Client: My target is a bacterial nucleotidyltransferase domain-containing protein. The site spans a helix, strand residues and a loop near the C-terminus, and the binder is an antibody Fv.

Target: MTMSMSMAVATDIEDKVRRFLRLASGKIRIVQAYLFGSSAKGTRHEWSDIDIAIVSPDFSGDPFEDSKLFFPFILQVDRAIEVHPFRPEAFTEANPFVKEILASGVPVEVVSLE

Starting antibody: VH: QVHLVQSGAEVKEPGSSVTVSCKASGGTSSFGGFSWVRQAPGQGLEWMGGIVPFLETATSAQRFQGRVTFTADESTTTVYMDLSSLRSDDTAVYYCARSQGHKPSSSGGRTYFSLASWGQGTLVTVSS VL: EIVMTQSPATLSLSSGERATLSCRASRSIGSGLAWYQQKPGQAPRLLIYDASNRATGFSARFAGSGSGTEFTLTISSLQSEDSAIYYCQQTYDLSLRTFGQGTKVEIK

A model of the two together, with the target as the first chain:
């Protein structure tokens, strides 16, 4: 079903993203965040991943170590959450994946310290 | 298109508090934030702080910390500014403004949030 | 705190002249710079976002440029309706979104 217009589904995804990002922002300085993939395009289904890009100068740059920071939060909120960590210098349009996030993702305004 | 309508003008005594409301309509994004900006008579714009209702997070400029509180009611799409311990130099027009992230056409991979929509302003006069 | 400094304070020009407004940031802000136009008795309006992108509803006579610490707003042929105060704002540090002090543009 390509057009799930259910307010419950949209509200549920929004609540999960909200709860997750609140937890994550207590752990690291988030300077940019994006919701992307099927959840950003309104094509999501019950089993769809919730793809969240997070940009932070606090990430080590090791994908495994950086992703481990979020396991407790993912388990607490929703296991469908897929976190895509980036250091600021890696979040550039030279990376085709970042280019796609910027083109189709929904930016989430964050409040962060420099 | 987002429309921001603010509460009406207020006249307050020194030492009191004021609450200014700002109701958003017309397709407000749940992921963006609001700023409050004030302008004293004949003066420039002063950013006071803001709130990201989606994250329930707020920040204020240091000069207002301890006196200003920003809150939101998502059910009514309304944000509020509460300013306490009013003094005569708080006399100003208070604006709410809605942030928007813009998709870059040639940016180096960063989204900035500018104040794309503004309320009409609320004059708060603190009698001397 | 990122301090935004605008110059000149007042720019008085004849209709049809080219206006150049400067905004300097105390540290690099990349392209995180917005310009706003404010006419007497009105709320500010977003004019330029991301340093160089013109907002909907503004003539191509308005152009923004710059990056890092130095930014410019140019009005290529000044019209009477362009009389206003123009503010820059850094949008780089979301925790404190400071404005410049403004440049008043007047038609002689």
């Amino acid at each position: 079903m390509t057009m799930s217009m259910s307010m419950a589904v949209a509200t549920d995804i929004e609540d999960k993203v909200r709860r997750f990002l609140r937890l994550a922002s207590g752990k690291i300085r988030i300077v940019q965040a994006y919701l992307f993939g099927s959840s950003a395009k309104g094509t999501r289904h019950e089993w769809s991943d919730i793809d969240i890009a997070i940009v932070s100068p606090d990430f080590s740059g090791d994908p495994f170590e950086d992703s481990k920071l979020f396991f407790p939060f993912i388990l607490q909120v929703d296991r469908a959450i897929e976190v895509h960590p980036f250091r600021p210098e890696a979040f550039t349009e030279a990376n085709p994946f970042v280019k796609e996030i910027l083109a189709s993702g929904v930016p989430v305004e964050v409040v962060s310290l420099e | 298109q987002v429309h921001l309508v603010q509460s009406g003008a207020e006249v307050k005594e020194p030492g009191s508090s004021v609450t200014v409301s700002c109701k958003a309509s017309g397709g407000t994004s749940s992921f963006g934030g609001f700023s409050w900006v004030r302008q004293a008579p004949g003066q420039g714009l002063e950013w006071m702080g803001g709130i990201v209702p989606f994250l329930e997070t707020a920040t204020s400029a240091q000069r207002f910390q301890g006196r200003v509180t920003f809150t939101a009611d998502e059910s009514t799409t309304t944000v509020y500014m509460d300013l306490s311990s009013l003094r005569s130099d708080d006399t100003a027009v208070y604006y709410c403004a809605r942030s928007q992230g813009h998709k870059p056409s040639s940016s180096g991979g960063r989204t900035y949030f500018s104040l794309a929509s503004w309320g009409q302003g609320t004059l708060v006069t603190v009698s001397s | 705190e990122i301090v935004m400094t605008q110059s000149p304070a007042t720019l008085s020009l004849s209709s049809g002249e080219r206006a150049t407004l400067s905004c300097r940031a105390s540290r690099s802000i990349g392209s995180g710079l917005a310009w706003y136009q404010q006419k007497p008795g009105q709320a500010p309006r977003l004019l330029i976002y991301d340093a160089s992108n013109r907002a909907t509803g503004f003539s191509a006579r308005f152009a923004g440029s710059g990056s890092g610490t130095e930014f410019t707003l140019t009005i290529s042929s000044l019209q009477s309706e362009d009389s206003a105060i123009y503010y820059c704002q850094q949008t780089y540090d979301l925790s404190l979104r400071t404005f410049g002090q403004g440049t008043k543009v007047e038609i002689k």

Consultant: The structures and binding effects discussed here are computed, not measured. Numbering runs sequentially along each chain, without an antibody scheme.

The starting interface centers on target Glu109, which forms hydrogen bonds with heavy-chain Phe31, Gly33 and Ser99 and a salt bridge with light-chain Arg97. CDR-H2 lies against the target helix around Arg18 and Arg22, while CDR-H3 reaches target Gln32 and Tyr34. Each mutant is built on and compared with the template, the best design so far.

Client: Heavy-chain Ser107, in CDR-H3, only grazes target Glu93. Briefly: S107G and binding?

Consultant: No predicted effect, so the template stays. Glycine grazes the same residue, and the backbone hydrogen bond from heavy-chain Leu55 to target Arg22 disappears. The serine side chain seems to add little in this setting.

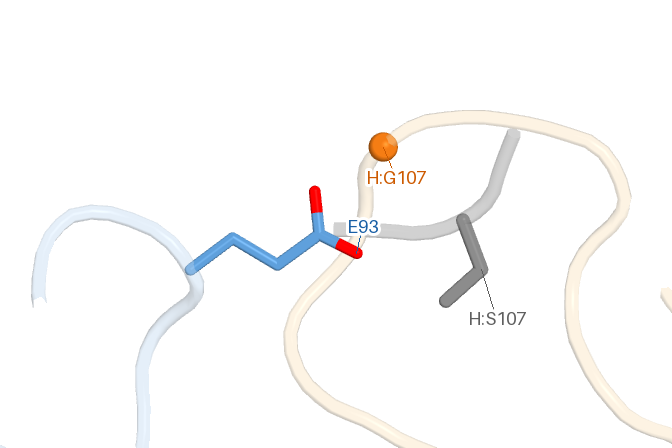
Heavy-chain S107G near target Glu93, with the old binder laid onto the new pose, the old side chain gray, the new residue orange and the target blue. Only one of the repeated predictions is pictured each time, with dashes for its possible hydrogen bonds; only those that persist from model to model count as bonds in the text.

Client: Heavy-chain Glu56, in CDR-H2, rests against target Arg22 and forms a salt bridge with it. Which binds more strongly, E56I or the template?

Consultant: Neither; they are predicted to be equivalent, and glutamate stays. Isoleucine still touches the arginine but cannot pair with its charge, and heavy-chain Leu55 again loses its hydrogen bond. Perhaps the salt bridge only just repays the cost of shedding water.

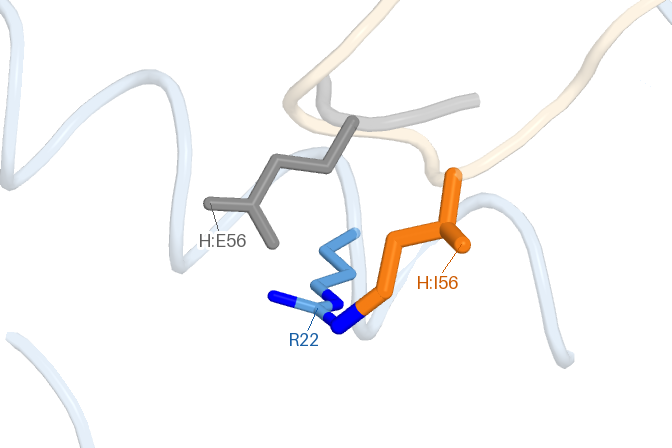
Heavy-chain E56I beside target Arg22.

Client: Heavy-chain Phe113, in CDR-H3, lies across target Pro107, Val108 and Glu109. Evaluate F113Y: better binder, worse or equivalent?

Consultant: A better binder by prediction, and the new template. Tyrosine packs only against target Glu109, so extra contact is not the explanation. Its hydroxyl may suit this polar neighborhood better than a bare ring.

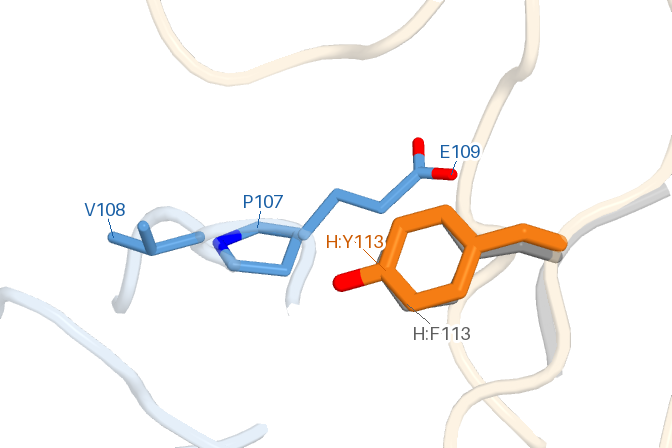
Heavy-chain F113Y with target Pro107, Val108 and Glu109.

Client: In CDR-H2, heavy-chain Val52 touches target Glu109 and Val111, while heavy-chain Leu55 touches target Leu21 and bonds through its backbone to Arg22. Heavy-chain Gly101, in CDR-H3, has no lasting contact. Would binding be better or worse after V52I/L55M/G101L?

Consultant: Far better, as modelled, and this becomes the template. The pose shifts. Heavy-chain Ile52 meets target Glu109 and Val110. Heavy-chain Met55 keeps the backbone bond and spreads over target Arg18, Leu21, Arg22, Val108 and Val110. Heavy-chain Leu101 reaches target Gln32, Tyr34 and Pro107.

Flexible methionine plausibly fits between helix and loop, while leucine covers surface that glycine leaves bare. The changes arrive together, though, so none earns the credit alone.

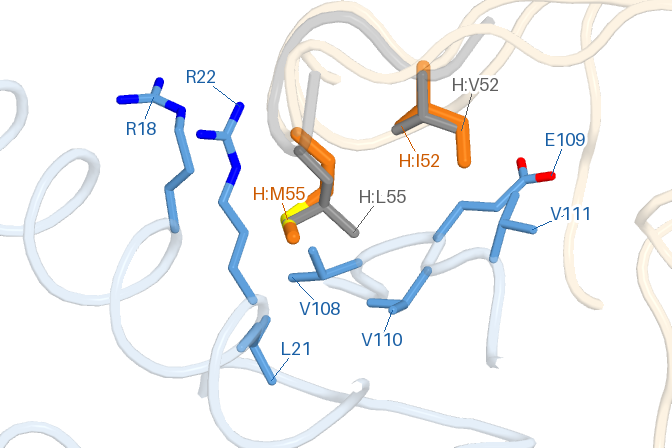
Heavy-chain L55M and V52I with target Arg18, Leu21, Arg22 and Val108 through Val111.

Client: In this template, heavy-chain Ser107 has no persistent target contact. Any binding benefit from S107G here?

Consultant: None. It is a large predicted liability, so serine stays. Glycine makes no lasting contact either. Heavy-chain Tyr113 loses a hydrogen bond to the backbone of target Glu109, and heavy-chain Met55 leaves target Val108. Added flexibility may unsettle CDR-H3 in its present arrangement, even though the starting antibody tolerates it.

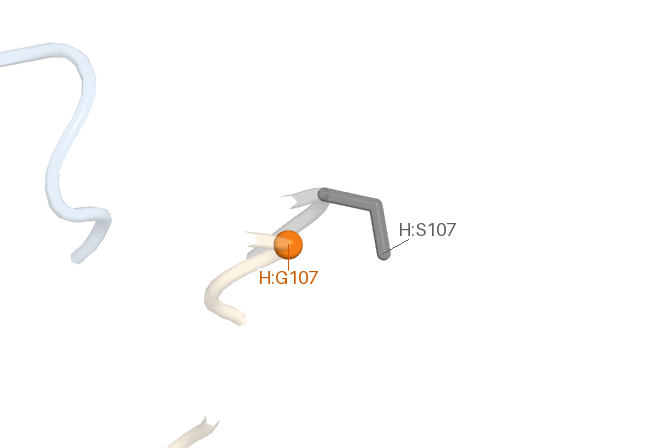
Heavy-chain S107G, with no target residue near enough to draw.

Client: Heavy-chain Lys103, in CDR-H3, just brushes target Leu102. In brief, what does K103H do to binding?

Consultant: It greatly impairs predicted binding and is dropped. Histidine packs against that leucine, but the pose shifts: heavy-chain Phe54 loses its backbone bond to target Arg18, and heavy-chain Met55 leaves target Arg18 and Val108. The local gain may come at the expense of CDR-H2's fit.

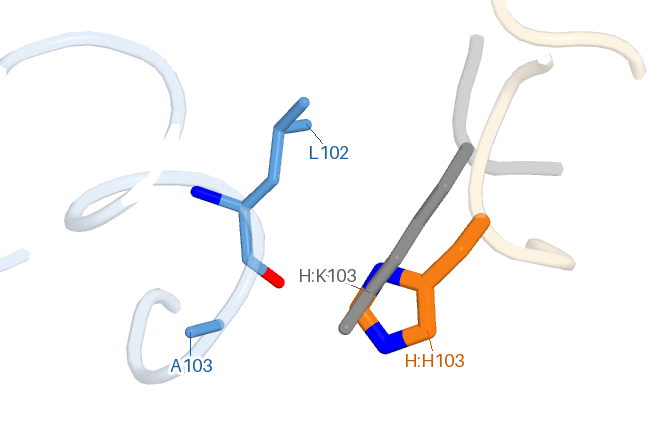
Heavy-chain K103H near target Leu102 and Ala103.

Client: Heavy-chain Ile52 touches target Glu109 and Val110, heavy-chain Met55 bridges helix and loop, and heavy-chain Leu101 covers target Gln32, Tyr34 and Pro107. How does I52V/M55L/L101P rank against the template?

Consultant: The template is expected to bind more strongly and stays. In a shifted pose, valine keeps isoleucine's partners, but leucine holds only target Leu21 and Val110, and proline only target Pro107. Thinner packing is a likely cause, though proline could also distort CDR-H3.

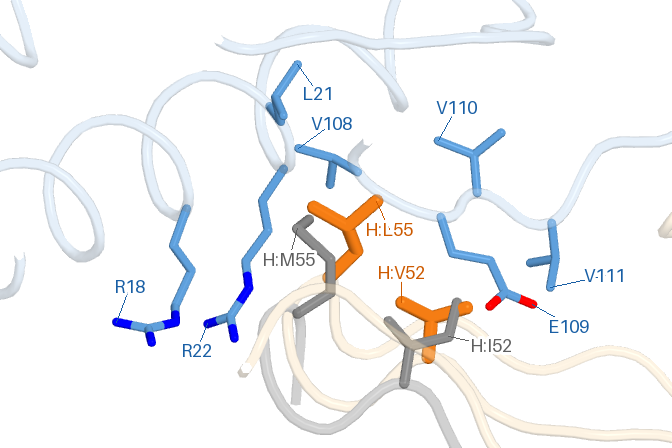
Heavy-chain M55L and I52V with target Arg18, Leu21, Arg22 and Val108 through Val111.

Client: Heavy-chain Ile52 sits on target Glu109 and Val110. In CDR-H3, heavy-chain Gly108 skims target Thr92, and heavy-chain Tyr113 touches target Glu109 and bonds to its backbone. Is I52P/G108R/Y113F better, worse or equivalent?

Consultant: A far worse binder in the prediction, and not kept. No reliable pose emerges, so its contacts are unknown. Proline may strain CDR-H2, arginine may crowd CDR-H3, and phenylalanine undoes an earlier gain, but these effects cannot be separated.

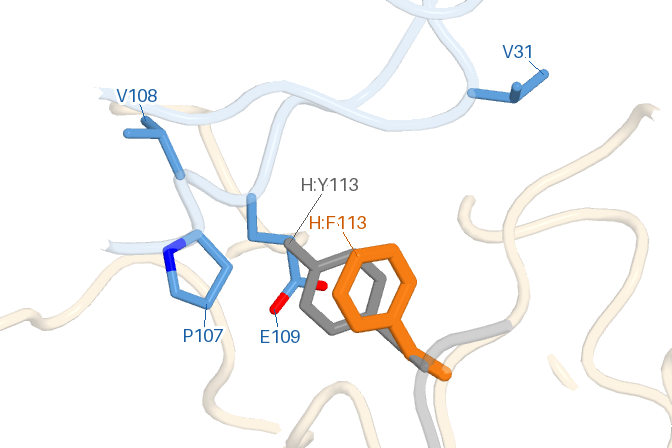
Heavy-chain Y113F, laid onto the earlier design's pose, with target Val31 and Pro107 through Glu109.

Client: Take heavy-chain Ile52 alone, against target Glu109 and Val110. Would the antibody bind better or worse after I52F?

Consultant: Far worse, the prediction says, so isoleucine stays. Phenylalanine touches target Glu109 and Val111 but misses Val110, and heavy-chain Met55 leaves target Val108. The rigid ring is probably the wrong shape for this space.

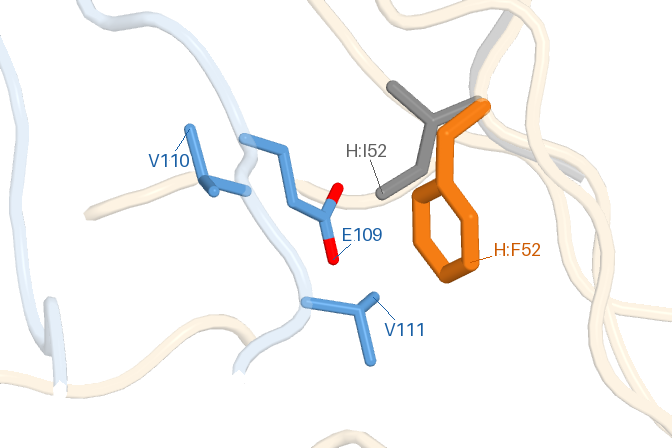
Heavy-chain I52F with target Glu109, Val110 and Val111.

Client: Heavy-chain Arg110, in CDR-H3, leans on target Val31. Any benefit from R110T?

Consultant: None; it is a predicted liability and is set aside. Threonine still touches that valine, while heavy-chain Met55 loses target Arg18 and Val108. The local contacts do not explain the decline, which may be indirect.

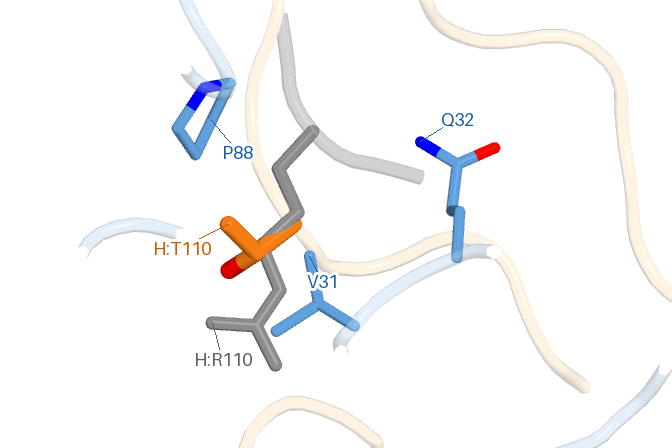
Heavy-chain R110T with target Val31, Gln32 and Pro88.

Client: Heavy-chain Phe54, in CDR-H2, nestles among target Glu14, Val17, Arg18 and Val108, with a backbone bond to Arg18. Heavy-chain Arg110 meets target Val31, and heavy-chain Tyr113 engages target Glu109. Briefly: F54Y/R110L/Y113R and binding?

Consultant: Computed binding is severely impaired, and the template stands. The mutant has no dependable pose to interpret. Burying a hydroxyl at heavy-chain 54 or losing the ring at 113 could be costly, but no single change can be blamed.

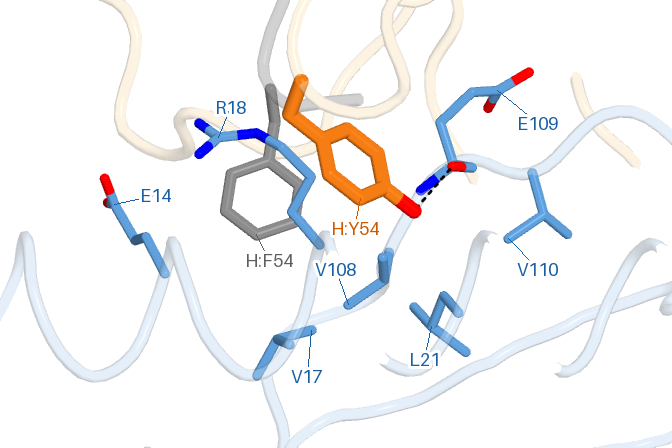
Heavy-chain F54Y with target Glu14, Val17, Arg18, Leu21 and Val108 through Val110.

Client: Back to heavy-chain Lys103 and its faint contact with target Leu102. Which is stronger, K103A or the template?

Consultant: The template, by a wide predicted margin, so lysine stays. The mutant cannot be placed with confidence. Since histidine also fares badly, lysine's charge or its influence on loop shape may matter in ways its direct contacts do not show.

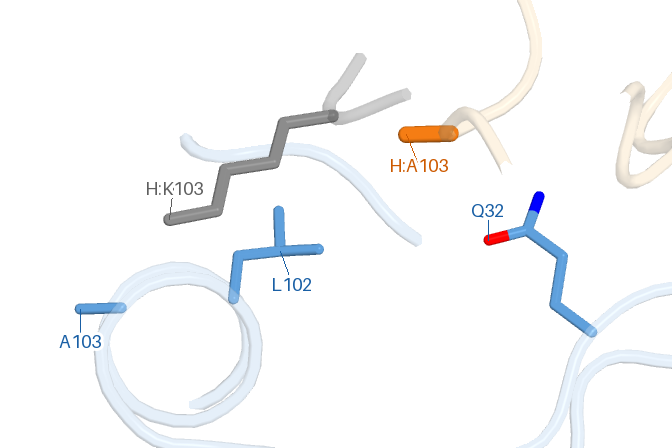
Heavy-chain K103A, laid onto the earlier design's pose, with target Gln32, Leu102 and Ala103.

Client: Heavy-chain Ser30, in CDR-H1, has no stable target contact in this template. How do you evaluate S30R?

Consultant: A better binder, as predicted from its structure, and it becomes the template. Arginine forms a salt bridge with target Glu14, so its reach and positive charge probably explain the gain. Heavy-chain Ile52 also picks up target Val111. Heavy-chain Met55 loses target Val108 here too, which suggests that this loss alone does not explain the earlier setbacks.

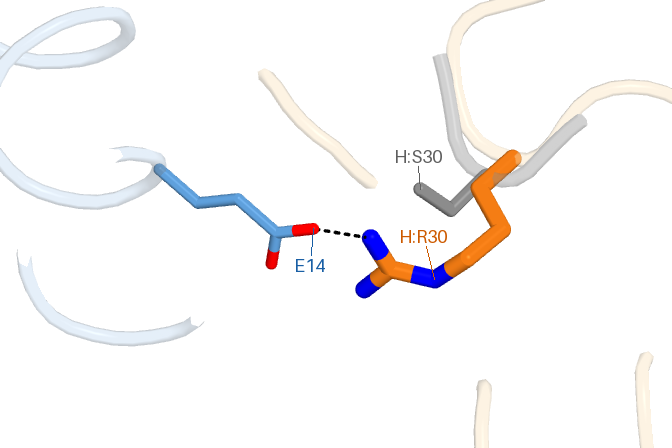
Heavy-chain S30R beside target Glu14.

Client: Heavy-chain Ile52 now spans target Glu109 through Val111. Heavy-chain Met55 touches target Arg18, Leu21, Arg22 and Val110, and heavy-chain Tyr113 touches target Glu109. Better or worse after I52V/M55L/Y113F?

Consultant: Far worse by prediction, so these reversions are dropped. Valine misses target Val110, leucine stops packing against target Arg22 but keeps the backbone bond, and phenylalanine still meets target Glu109. Heavy-chain Glu56 also loses its salt bridge to target Arg18. Several small losses of fit probably add up.

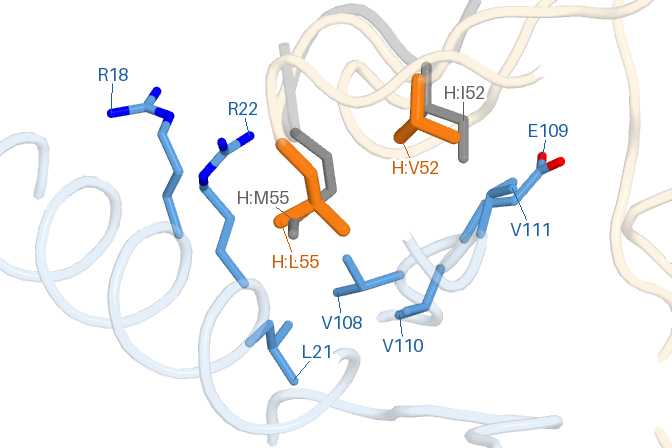
Heavy-chain M55L and I52V with target Arg18, Leu21, Arg22 and Val108 through Val111.

Client: With heavy-chain Ile52 on target Glu109, Val110 and Val111, is there any benefit from I52K?

Consultant: None. It is a major predicted liability and is not kept. Lysine touches the same residues without forming a salt bridge to the glutamate. The pose shifts, and contacts with target Arg18, Val31 and Gln32 are lost elsewhere. An unpaired charge beside valines is a plausible cost.

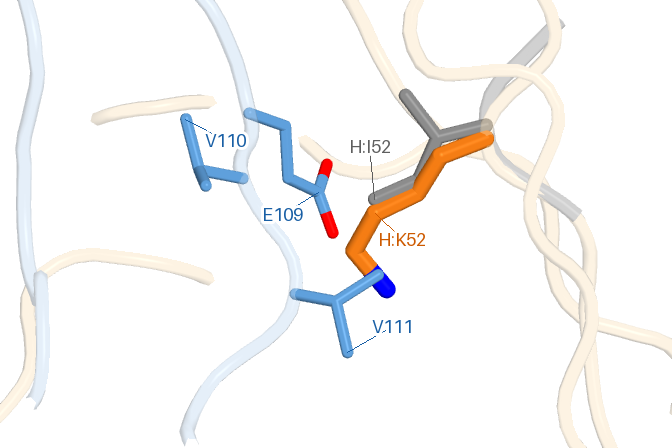
Heavy-chain I52K with target Glu109, Val110 and Val111.

Client: Heavy-chain Arg110 still rests on target Val31. In short, R110A and binding?

Consultant: No effect is expected, and the template stays. Alanine touches target Pro88, while heavy-chain Tyr112 takes over target Val31. Arginine therefore looks dispensable here. Threonine's poorer showing may reflect its branched shape or the different template.

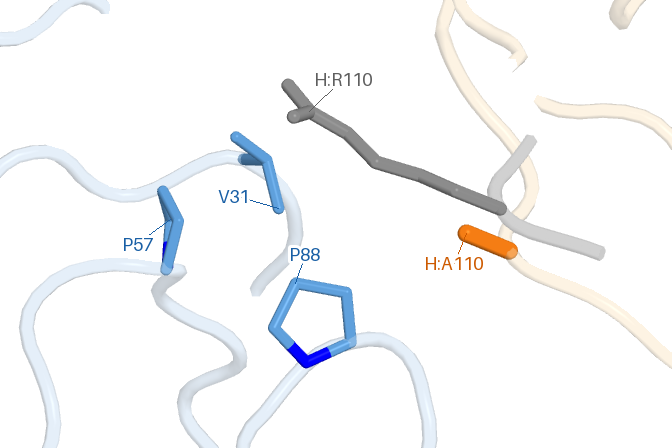
Heavy-chain R110A with target Val31, Pro57 and Pro88.

Client: Heavy-chain Tyr113 lies against target Glu109. Rank Y113R against the template.

Consultant: The template is predicted to bind far more strongly and is retained. Arginine touches target Glu109, forms a salt bridge with it and bonds to the backbone of target Val31, while heavy-chain Thr111 loses its backbone bond to target Gln32. Light-chain Arg97 already pairs with that glutamate, so another positive charge may not repay the loss of the ring.

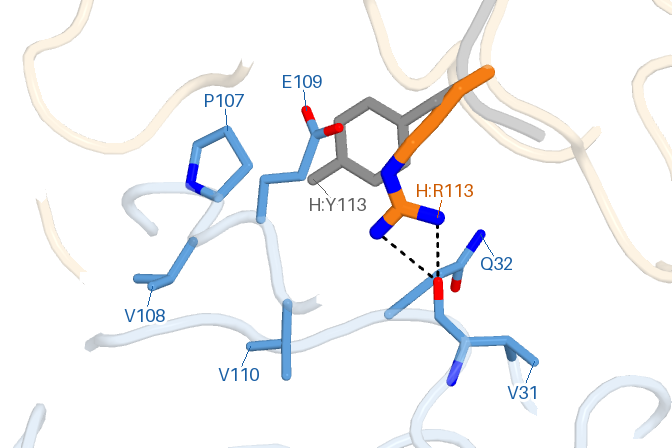
Heavy-chain Y113R with target Val31, Gln32 and Pro107 through Val110.

Client: Which design comes out best overall?

Consultant: The one carrying heavy-chain S30R/V52I/L55M/G101L/F113Y. It is predicted to bind far better than the starting antibody, with a confidently modelled interface.

Its sequence: VH: QVHLVQSGAEVKEPGSSVTVSCKASGGTSRFGGFSWVRQAPGQGLEWMGGIIPFMETATSAQRFQGRVTFTADESTTTVYMDLSSLRSDDTAVYYCARSQLHKPSSSGGRTYYSLASWGQGTLVTVSS VL: EIVMTQSPATLSLSSGERATLSCRASRSIGSGLAWYQQKPGQAPRLLIYDASNRATGFSARFAGSGSGTEFTLTISSLQSEDSAIYYCQQTYDLSLRTFGQGTKVEIK

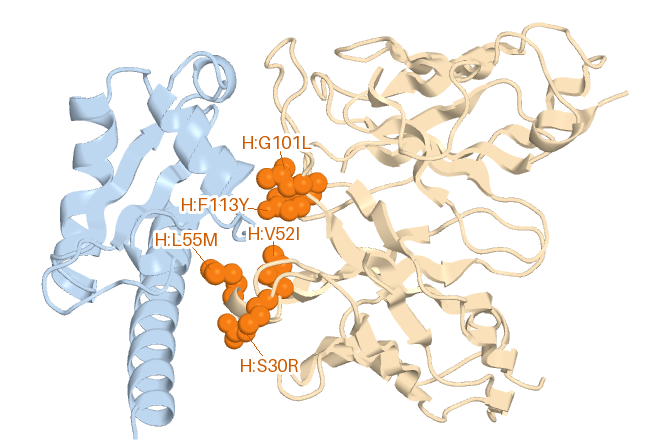
The whole final complex, with the target pale blue, the binder pale orange and side chains that differ from the start as orange spheres.

Client: So what does this target want from a binder?

Consultant: The predictions favor a polar network around target Glu109, flanked by well-fitted nonpolar side chains. Heavy-chain Phe31, Gly33 and Ser99 and light-chain Arg97 supply that network, although no mutant tests them. Beside it, heavy-chain 113 does best as tyrosine.

For packing, they favor heavy-chain Ile52 on the target loop, Met55 between loop and helix, and Leu101 over target Gln32 and Tyr34, with the evidence supporting these mainly as a set. Heavy-chain Phe54 lies against the helix, where heavy-chain Arg30 pairs with target Glu14 and heavy-chain Glu56 with target Arg18.

On the heavy chain, they argue against phenylalanine or lysine at 52, arginine at 113 and threonine at 110, where alanine is tolerated. They also favor keeping Lys103 and, once the packing changes are in place, Ser107, even though both hardly touch the target.